The target was an XRE family transcriptional regulator from Actinomycetes, possibly one domain of it: MTNHPAVEQVASEVRAAMARKRKTANDLASVLKMSPHTAGSRLNAKVPFNVVEIDVIARWLDVDPATLLPSMQALAPSSPAGAA

The starting antibody Fv, numbered sequentially along each chain, was: VH: EVQLQQSGAELVKPGASVKLSCTASGFSITNSLIHWVKQRPEKGLEWIGRIWVGSGSIKYDPKFQDKATITADTSSNTAYLQLSSLTSEDTAVYYCAGVYNGGLSYWGQGTTLTVSS VL: DIQMTQSPASLSASVGETVTITCRASGNVDKHLAWYQQKQGKSPQLLVYNAKNLADGVPSRFSGSGSGTQYSLKINSLQPEDFGSYYCQHLLQAPNTFGGGTKLEIK

The two are predicted to dock like this:
């Protein structure tokens, strides 16, 4: 079962940012205080990252959060607020 | 239609403070990145800072860290820029802008601030 | 902090000409680079995001390119409405600094 295309786009940007800093899925699990399995689910777009998790990741990787959100389509006029 | 509507022009005296507003319509600012940009007369654009409203994360250019305070109020869908201890150097147009596609996609119309004794 | 050096500061060109504006970052911004157009008395408008993607409604005669620290905006076949000021901005990390701007004037 696949999520909204934006979920995969975010996961892809997180993976790319981690790769630039040579961080692993285990490192992500540690910084988000979750199991490696749970972190893996986010990295593979099975579960979307939330705003707090993206903020933590952005601070951890020293990047602007917009770099992890390739478009704010989830925040655009057809925002998730209307999607339930 | 997505819009950022900014408050009207301000004429203030040196030493005062001012609070500029930027109200969004057509979207919720709750999960938005709202930036503030300064442009002095016939000068370029200067980045002041930004707020990620939902997370509460705020960043400033160090040049503005003791001058500017960025806040937001989700109930009124409004972001604010407060400028303190005003001097003639603060005379400028101030823009708010929202991120959509990896850039500042939506711009307010600008608020002209004039600091004059 | 990453600084953006934009050149040229001003440029005169005729309708129909092709021009190129460059932006150099003091550190790698990894394609997190935007271009804006500002006409006199108006708010800036986004032209290009992530170095090469055109914003909605921007004519295809505009194109962005570059990577790392070196970026360019190219305007093919200039039209009268293209004259104005152009700015680059990086969005990799705070502060998200702008270049100094390029004023594009009709010859």
């Amino acid at each position: 079962m696949t999520n909204h295309p934006a979920v995969e786009q975010v996961a892809s940007e997180v993976r790319a940012a981690m790769a630039r800093k040579r961080k692993t899925a285990n490192d992500l699990a540690s910084v988000l205080k979750m199991s490696p399995h749970t972190a893996g689910s986010r990295l593979n777009a099975k579960v979307p990252f939330n705003v707090v998790e993206i903020d933590v990741i952005a601070r951890w990787l020293d990047v602007d959060p917009a770099t992890l959100l390739p478009s704010m389509q989830a925040l655009a006029p057809s925002s998730p607020a209307g999607a339930a | 239609e997505v819009q950022l509507q900014q408050s009207g022009a301000e004429l203030v005296k040196p030493g005062a403070s001012v609070k500029l507003s930027c109200t969004a319509s057509g979207f919720s600012i709750t999960n938005s990145l709202i930036h503030w940009v300064k442009q002095r007369p016939e000068k370029g654009l200067e980045w002041i800072g930004r707020i990620w409203v939902g997370s509460g994360s705020i960043k400033y250019d160090p040049k503005f860290q003791d001058k500017a305070t960025i806040t937001a109020d989700t109930s009124s869908n409004t972001a604010y820029l407060q400028l303190s201890s005003l001097t003639s150097e603060d005379t400028a147009v101030y823009y708010c802008a929202g991120v959509y596609n990896g850039g500042l996609s939506y711009w307010g119309q600008g608020t002209t601030l004039t600091v004059s004794s | 902090d990453i600084q953006m050096t934009q050149s040229p500061a001003s440029l005169s060109a005729s309708v129909g000409e092709t021009v190129t504006i460059t932006c150099r970052a003091s550190g790698n911004v990894d394609k997190h680079l935007a271009w804006y157009q500002q006409k006199q008395g108006k708010s800036p408008q986004l032209l290009v995001y992530n170095a090469k993607n055109l914003a909605d409604g921007v004519p295809s005669r505009f194109s962005g390119s570059g990577s790392g620290t070196q970026y360019s905006l190219k305007i093919n076949s200039l039209q009268p409405e293209d004259f104005g000021s152009y700015y680059c901005q990086h969005l990799l990390q705070a502060p998200n600094t702008f270049g100094g701007g390029t004023k594009l004037e009709i010859k």

All structures and binding effects described here were computed, and none were measured.

## Variant 1

VH Y100T changed a CDR-H3 tyrosine that touched target Gln73 and shared a backbone hydrogen bond with target Met72, while VL L91K changed a leucine grazing target Asp64 and Thr67. Predicted engagement was comparable to the start, which remained the working design. VH Thr100 kept the backbone bond, which needs no particular side chain. VL Lys91 added nothing, and VH Arg50 lost its salt bridge to target Asp64.

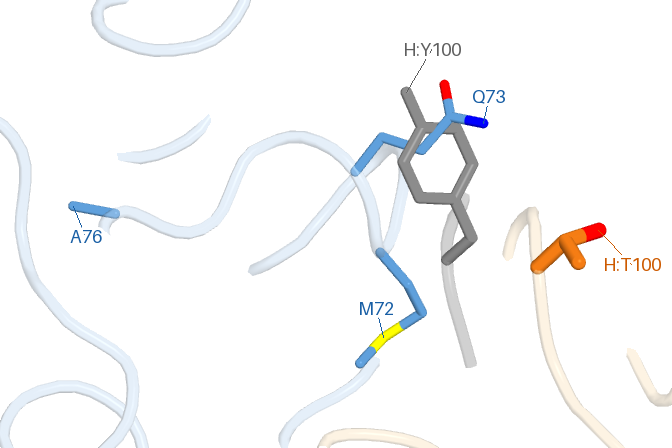
VH Y100T beside target Met72, Gln73 and Ala76, with the old side chain gray, the new one orange and target residues blue. Each close-up shows one of several predicted models, with close polar atoms joined by dashes; the text follows the consensus of the predictions, so the two can differ.

## Variant 2

VH N31Y replaced a CDR-H1 asparagine that brushed target Val51 and Met72, and VL H32F a CDR-L1 histidine resting on target Thr67. The pair appeared to help modelled binding and became the working design. VH Tyr31 packed against target Val51, VL Phe32 kept its predecessor's contact, and VL Lys31 gained a salt bridge to target Glu13. Better nonpolar coverage plausibly contributed.

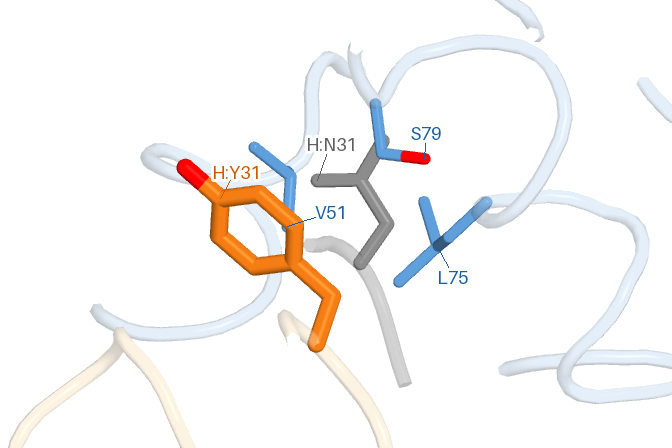
VH N31Y with target Val51, Leu75 and Ser79.

## Variant 3

VH G54F filled a CDR-H2 position without steady contact, and VL L91F enlarged the CDR-L3 leucine near target Asp64 and Thr67. This made a better predicted binder than the working design, and both were kept. VH Phe54 lay against target Val51 and Asp55, and VL Phe91 against target Asp64 and Ala66. The added packing apparently outweighed losing the VH Arg50 salt bridge and VH Leu33's contact with target Ala66.

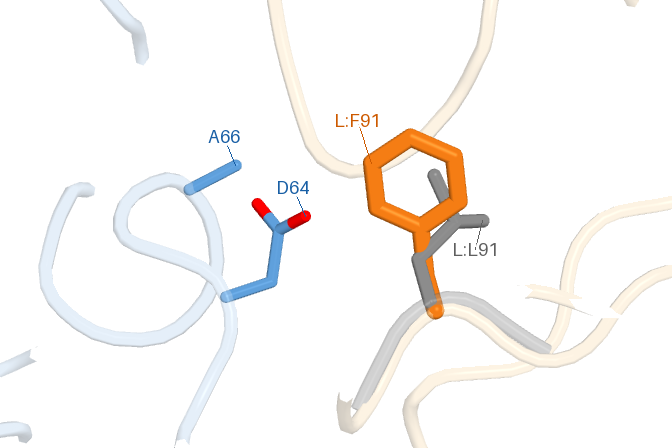
VL L91F with target Asp64 and Ala66.

## Variant 4

VH S28P, S57W and Y100K came with VL N96H. VH Ser28 had no steady contact, VH Ser57 skimmed target Asp55 and Arg59, VH Tyr100 engaged target Ser71, Met72 and Gln73, and VL Asn96 hydrogen-bonded to target Asp64. Predicted engagement strengthened, and all four entered the working design.

VH Trp57 spread across target Ala58, Arg59 and Pro65, while VL His96 added packing to its hydrogen bond. Both were plausible contributors. VH Lys100 kept the backbone bond and touched target Gln73, and VH Pro28 made no steady contact. Elsewhere, VH Tyr31 reached target Leu75 and VH Tyr106 bonded to target Gln73.

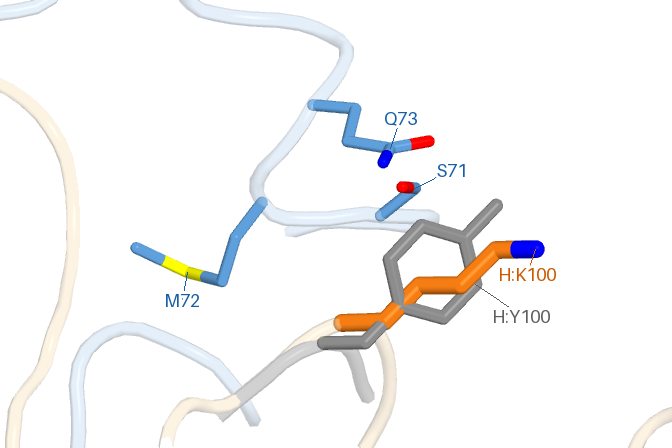
VH Y100K with target Ser71, Met72 and Gln73.

## Variant 5

VH W52N replaced a tryptophan touching target Val51, Ile54, Asp55, Pro65, Met72 and Leu75, and VL F32N the ring on target Thr67. The variant was predicted to bind far more loosely and was dropped. No reliable binding arrangement emerged, perhaps because a small polar amide could not cover the tryptophan's largely hydrophobic patch.

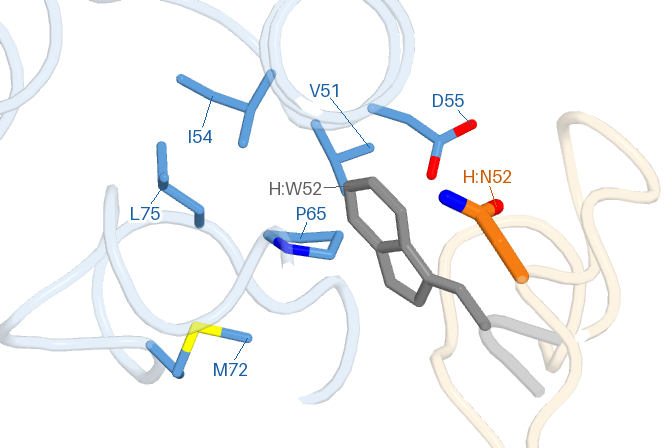
VH W52N with target Val51, Ile54, Asp55, Pro65, Met72 and Leu75.

## Variant 6

VH W57L and N101Y accompanied VL F91Y and L92M. VH Trp57 had covered target Ala58, Arg59 and Pro65, and VH Asn101 had bonded to the target Pro70 backbone. VL Phe91 had packed on target Asp64, with which VL Leu92 shared a backbone hydrogen bond. Predicted engagement was reduced, and the working design stood.

VH Leu57 reached only target Arg59, and VL Tyr91 made only glancing contacts. VH Tyr101 and VL Met92 traded their hydrogen bonds for packing on target Ser71 and Arg20, respectively, apparently a poor exchange.

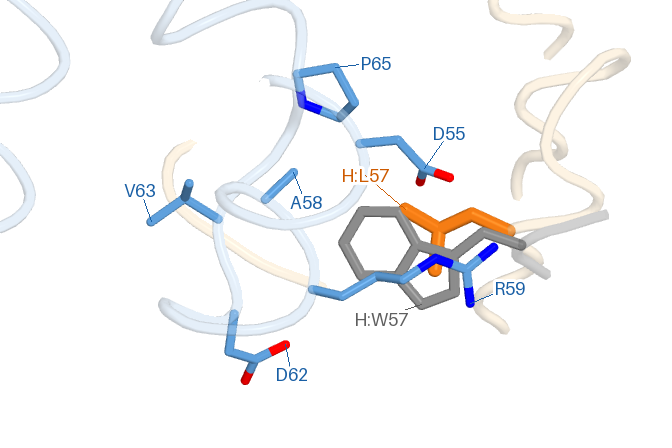
VH W57L with target Asp55, Ala58, Arg59, Asp62, Val63 and Pro65.

## Variant 7

VH Y31R, V99A, K100E and G102L were combined. VH Tyr31 had covered target Val51, Leu75 and Ala76, VH Val99 and Lys100 had held target Met72, and VH Gly102 had grazed target Ala66. The set appeared to hurt modelled binding badly and was discarded. VH Leu102 gained packing, but VH Arg31 scarcely reached the target and VH Ala99 and Glu100 disengaged. Loosening around target Met72, which VH Trp52 also left, probably mattered.

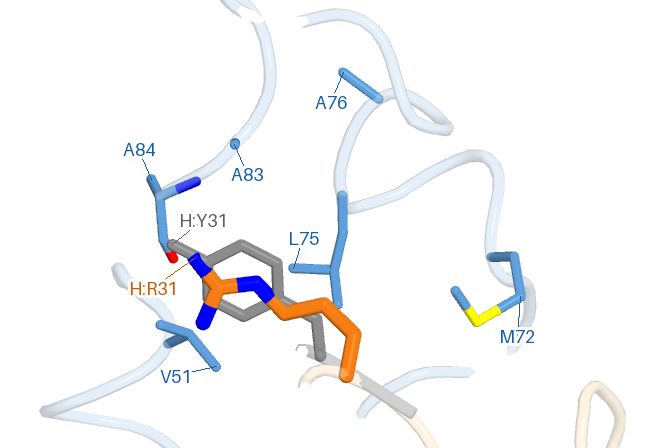
VH Y31R with target Val51, Met72, Leu75, Ala76, Ala83 and Ala84.

## Variant 8

VH R50K changed the arginine that was again paired with target Asp64, and VH W52V the tryptophan on the hydrophobic patch. The result was a much poorer predicted binder than the working design and was not kept. VH Lys50 preserved the salt bridge, but VH Val52 touched only target Pro65, suggesting that hydrophobicity without size was insufficient. VH Tyr106 and VL His96 also lost their hydrogen bonds.

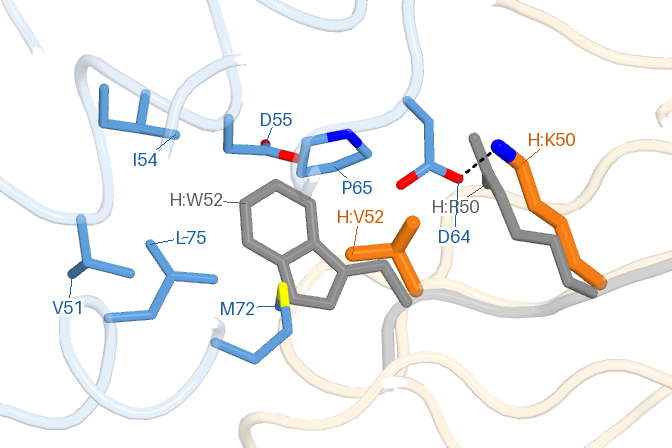
VH W52V and R50K with target Val51, Ile54, Asp55, Asp64, Pro65, Met72 and Leu75.

## Variant 9

VH R50Y and VL L92W altered two partners of target Asp64, one salt-bridged and one bonded through the backbone. Predicted engagement faded sharply, and neither was retained. VH Tyr50 offered an uncharged hydrogen bond, while VL Trp92 lost the backbone bond and leaned on target Arg20. The binder shifted, possibly to accommodate the rings, and VH Tyr31, Leu33 and Phe54 each lost a contact despite some gains.

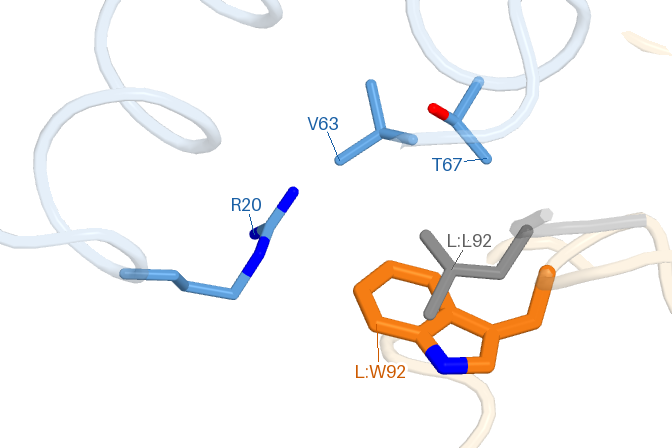
VL L92W with target Arg20, Val63 and Thr67.

## Variant 10

VH K59R changed a lysine salt-bridged to target Asp62, and VH Y106N a tyrosine hydrogen-bonded to target Gln73. The variant was predicted to bind about as before, so the working design was unchanged. VH Arg59 conserved the charge and the bridge. VH Asn106 lost contact, suggesting that this hydrogen bond contributed little.

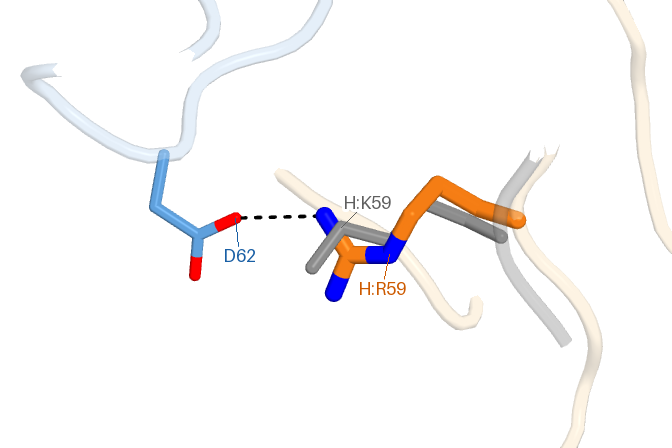
VH K59R with target Asp62.

## Variant 11

VH P28S and W57S restored two starting serines, alongside VH L33F and N101L. VH Pro28 had been out of contact, VH Leu33 on target Pro65 and Met72, VH Trp57 across target Ala58, Arg59 and Pro65, and VH Asn101 bonded to target Pro70. Predicted engagement fell far below the working design, which stayed.

VH Phe33 added target Ala66 and Leu69, but VH Trp52 left target Met72, possibly through crowding. VH Ser57 surrendered most of the ring's coverage, and VH Leu101 could not form the side-chain hydrogen bond.

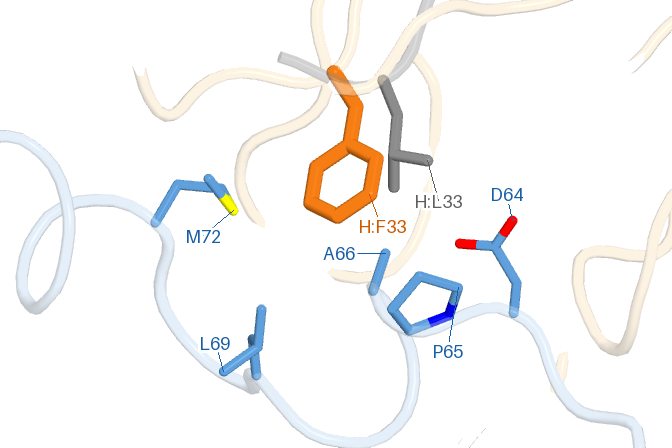
VH L33F with target Asp64, Pro65, Ala66, Leu69 and Met72.

## Variant 12

VH S55Y enlarged a serine whose backbone bonded to target Arg59, and VL F91L reverted the ring on target Asp64. The pair appeared to hurt modelled binding greatly and was set aside. VH Tyr55 kept the bond and packed on target Asp55, but VH Tyr31, Trp52 and Phe54 all left target Val51. The new ring may have displaced them, although VL Leu91 also packed less.

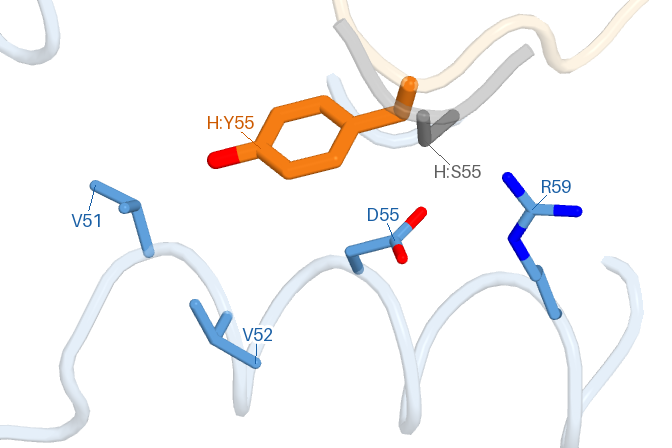
VH S55Y with target Val51, Val52, Asp55 and Arg59.

## Variant 13

VH F54L and G56R joined VL F32Y and L92T. VH Phe54 had covered target Val51 and Asp55, VH Gly56 had grazed target Arg59, VL Phe32 had rested on target Thr67, and VL Leu92 had bonded to target Asp64. This made a far poorer predicted binder, and the working design stood.

Both VL contacts survived, and VL Tyr32 added a hydrogen bond to target Glu13. The likelier trouble was CDR-H2, where VH Leu54 and Trp52 left target Val51 and VH Arg56 found no partner.

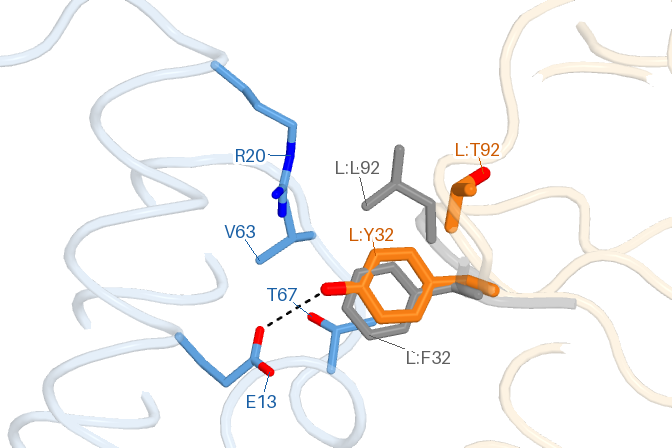
VL L92T and F32Y with target Glu13, Arg20, Val63 and Thr67.

## Variant 14

VH K100R and N101L changed residues engaging target Met72 and Gln73, and target Pro70, respectively. VL K31R and L92F changed partners of target Glu13 and Asp64. Predicted engagement weakened greatly, and nothing was carried forward. VH Arg100 and VL Phe92 kept their backbone bonds, but VH Leu101 lost its hydrogen bond and VL Arg31 its salt bridge. With VH Ser55 and Tyr106 also losing bonds, accumulated polar losses were a plausible cause.

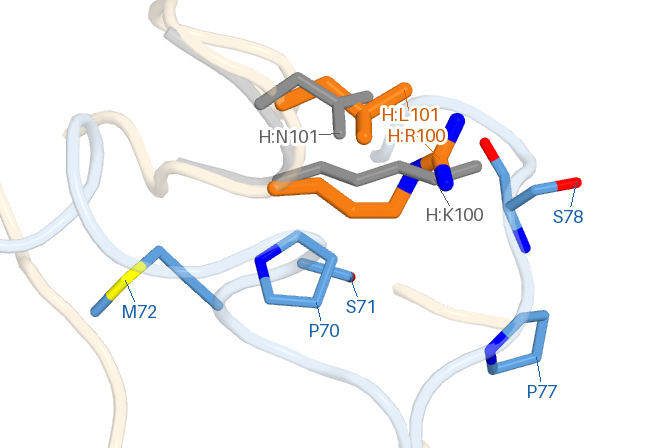
VH K100R and N101L, with the old binder laid onto the new pose, near target Pro70, Ser71, Met72, Pro77 and Ser78.

## Variant 15

VH Y31I replaced the ring on target Val51, Leu75 and Ala76, and VH L33G removed the side chain on target Pro65 and Met72. The variant was predicted to bind much more loosely and was dropped. VH Ile31 touched only target Met72, VH Gly33 made no steady contact, and VH Trp52 lost much of its packing. CDR-H1 therefore probably helped seat that tryptophan.

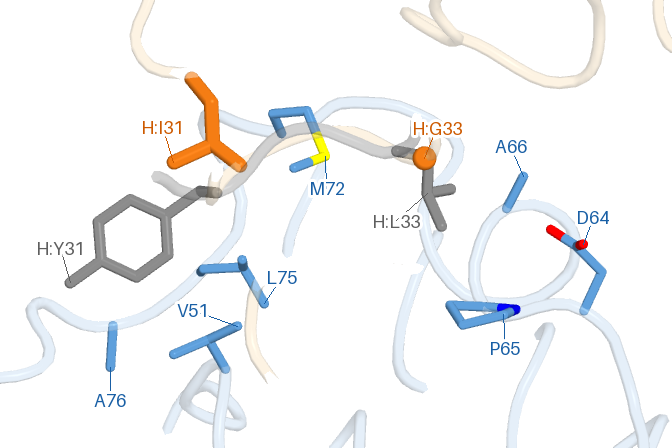
VH Y31I and L33G with target Val51, Asp64, Pro65, Ala66, Met72, Leu75 and Ala76.

## What the predictions favored

Variant 4 was the best overall, with a confidently modelled interface and far better predicted binding than the start. It carried VH S28P, N31Y, G54F, S57W and Y100K, and VL H32F, L91F and N96H: VH: EVQLQQSGAELVKPGASVKLSCTASGFPITYSLIHWVKQRPEKGLEWIGRIWVFSGWIKYDPKFQDKATITADTSSNTAYLQLSSLTSEDTAVYYCAGVKNGGLSYWGQGTTLTVSS VL: DIQMTQSPASLSASVGETVTITCRASGNVDKFLAWYQQKQGKSPQLLVYNAKNLADGVPSRFSGSGSGTQYSLKINSLQPEDFGSYYCQHFLQAPHTFGGGTKLEIK

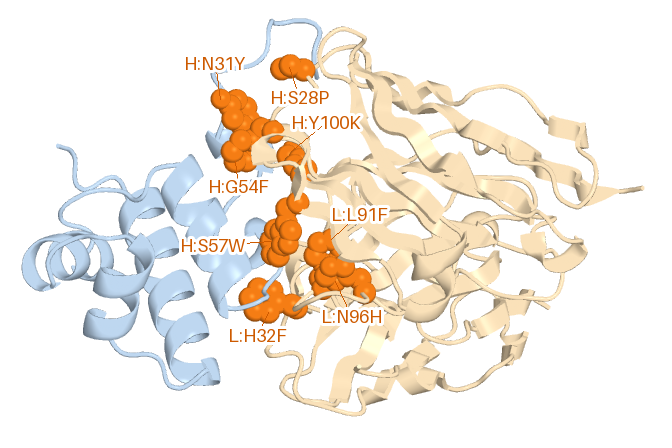
The final complex, with the target pale blue, the binder pale orange and side chains differing from the start as orange spheres.

No substitution was tested alone, so individual preferences remained inferences. The predictions favored broad aromatic coverage of target Val51, Ile54, Pro65, Met72 and Leu75, centered on VH Trp52. VH Tyr31, Phe54 and Trp57 extended it, supported by aliphatic VH Leu33 and Val99, while VL Phe32 covered target Thr67.

Around that core, they favored positive side chains at VH 50, VH 59 and VL 31, facing target Asp64, Asp62 and Glu13, with VL Asp30 opposite target Arg20. Target Asp64 was also held by VL Phe91, His96 and the Leu92 backbone. CDR-H3 bonded to the target backbone through the VH Asn101 side chain and the main chain of VH 100, where tyrosine, threonine, lysine and arginine all kept the bond.

The changes to avoid, on these predictions, were shrinking the VH aromatics, replacing VH Asn101 with large hydrophobic residues, and adding bulk at VH 33, 50, 55 or 56 or VL 92. New contacts did not compensate when the packing on target Val51 or Met72 came apart.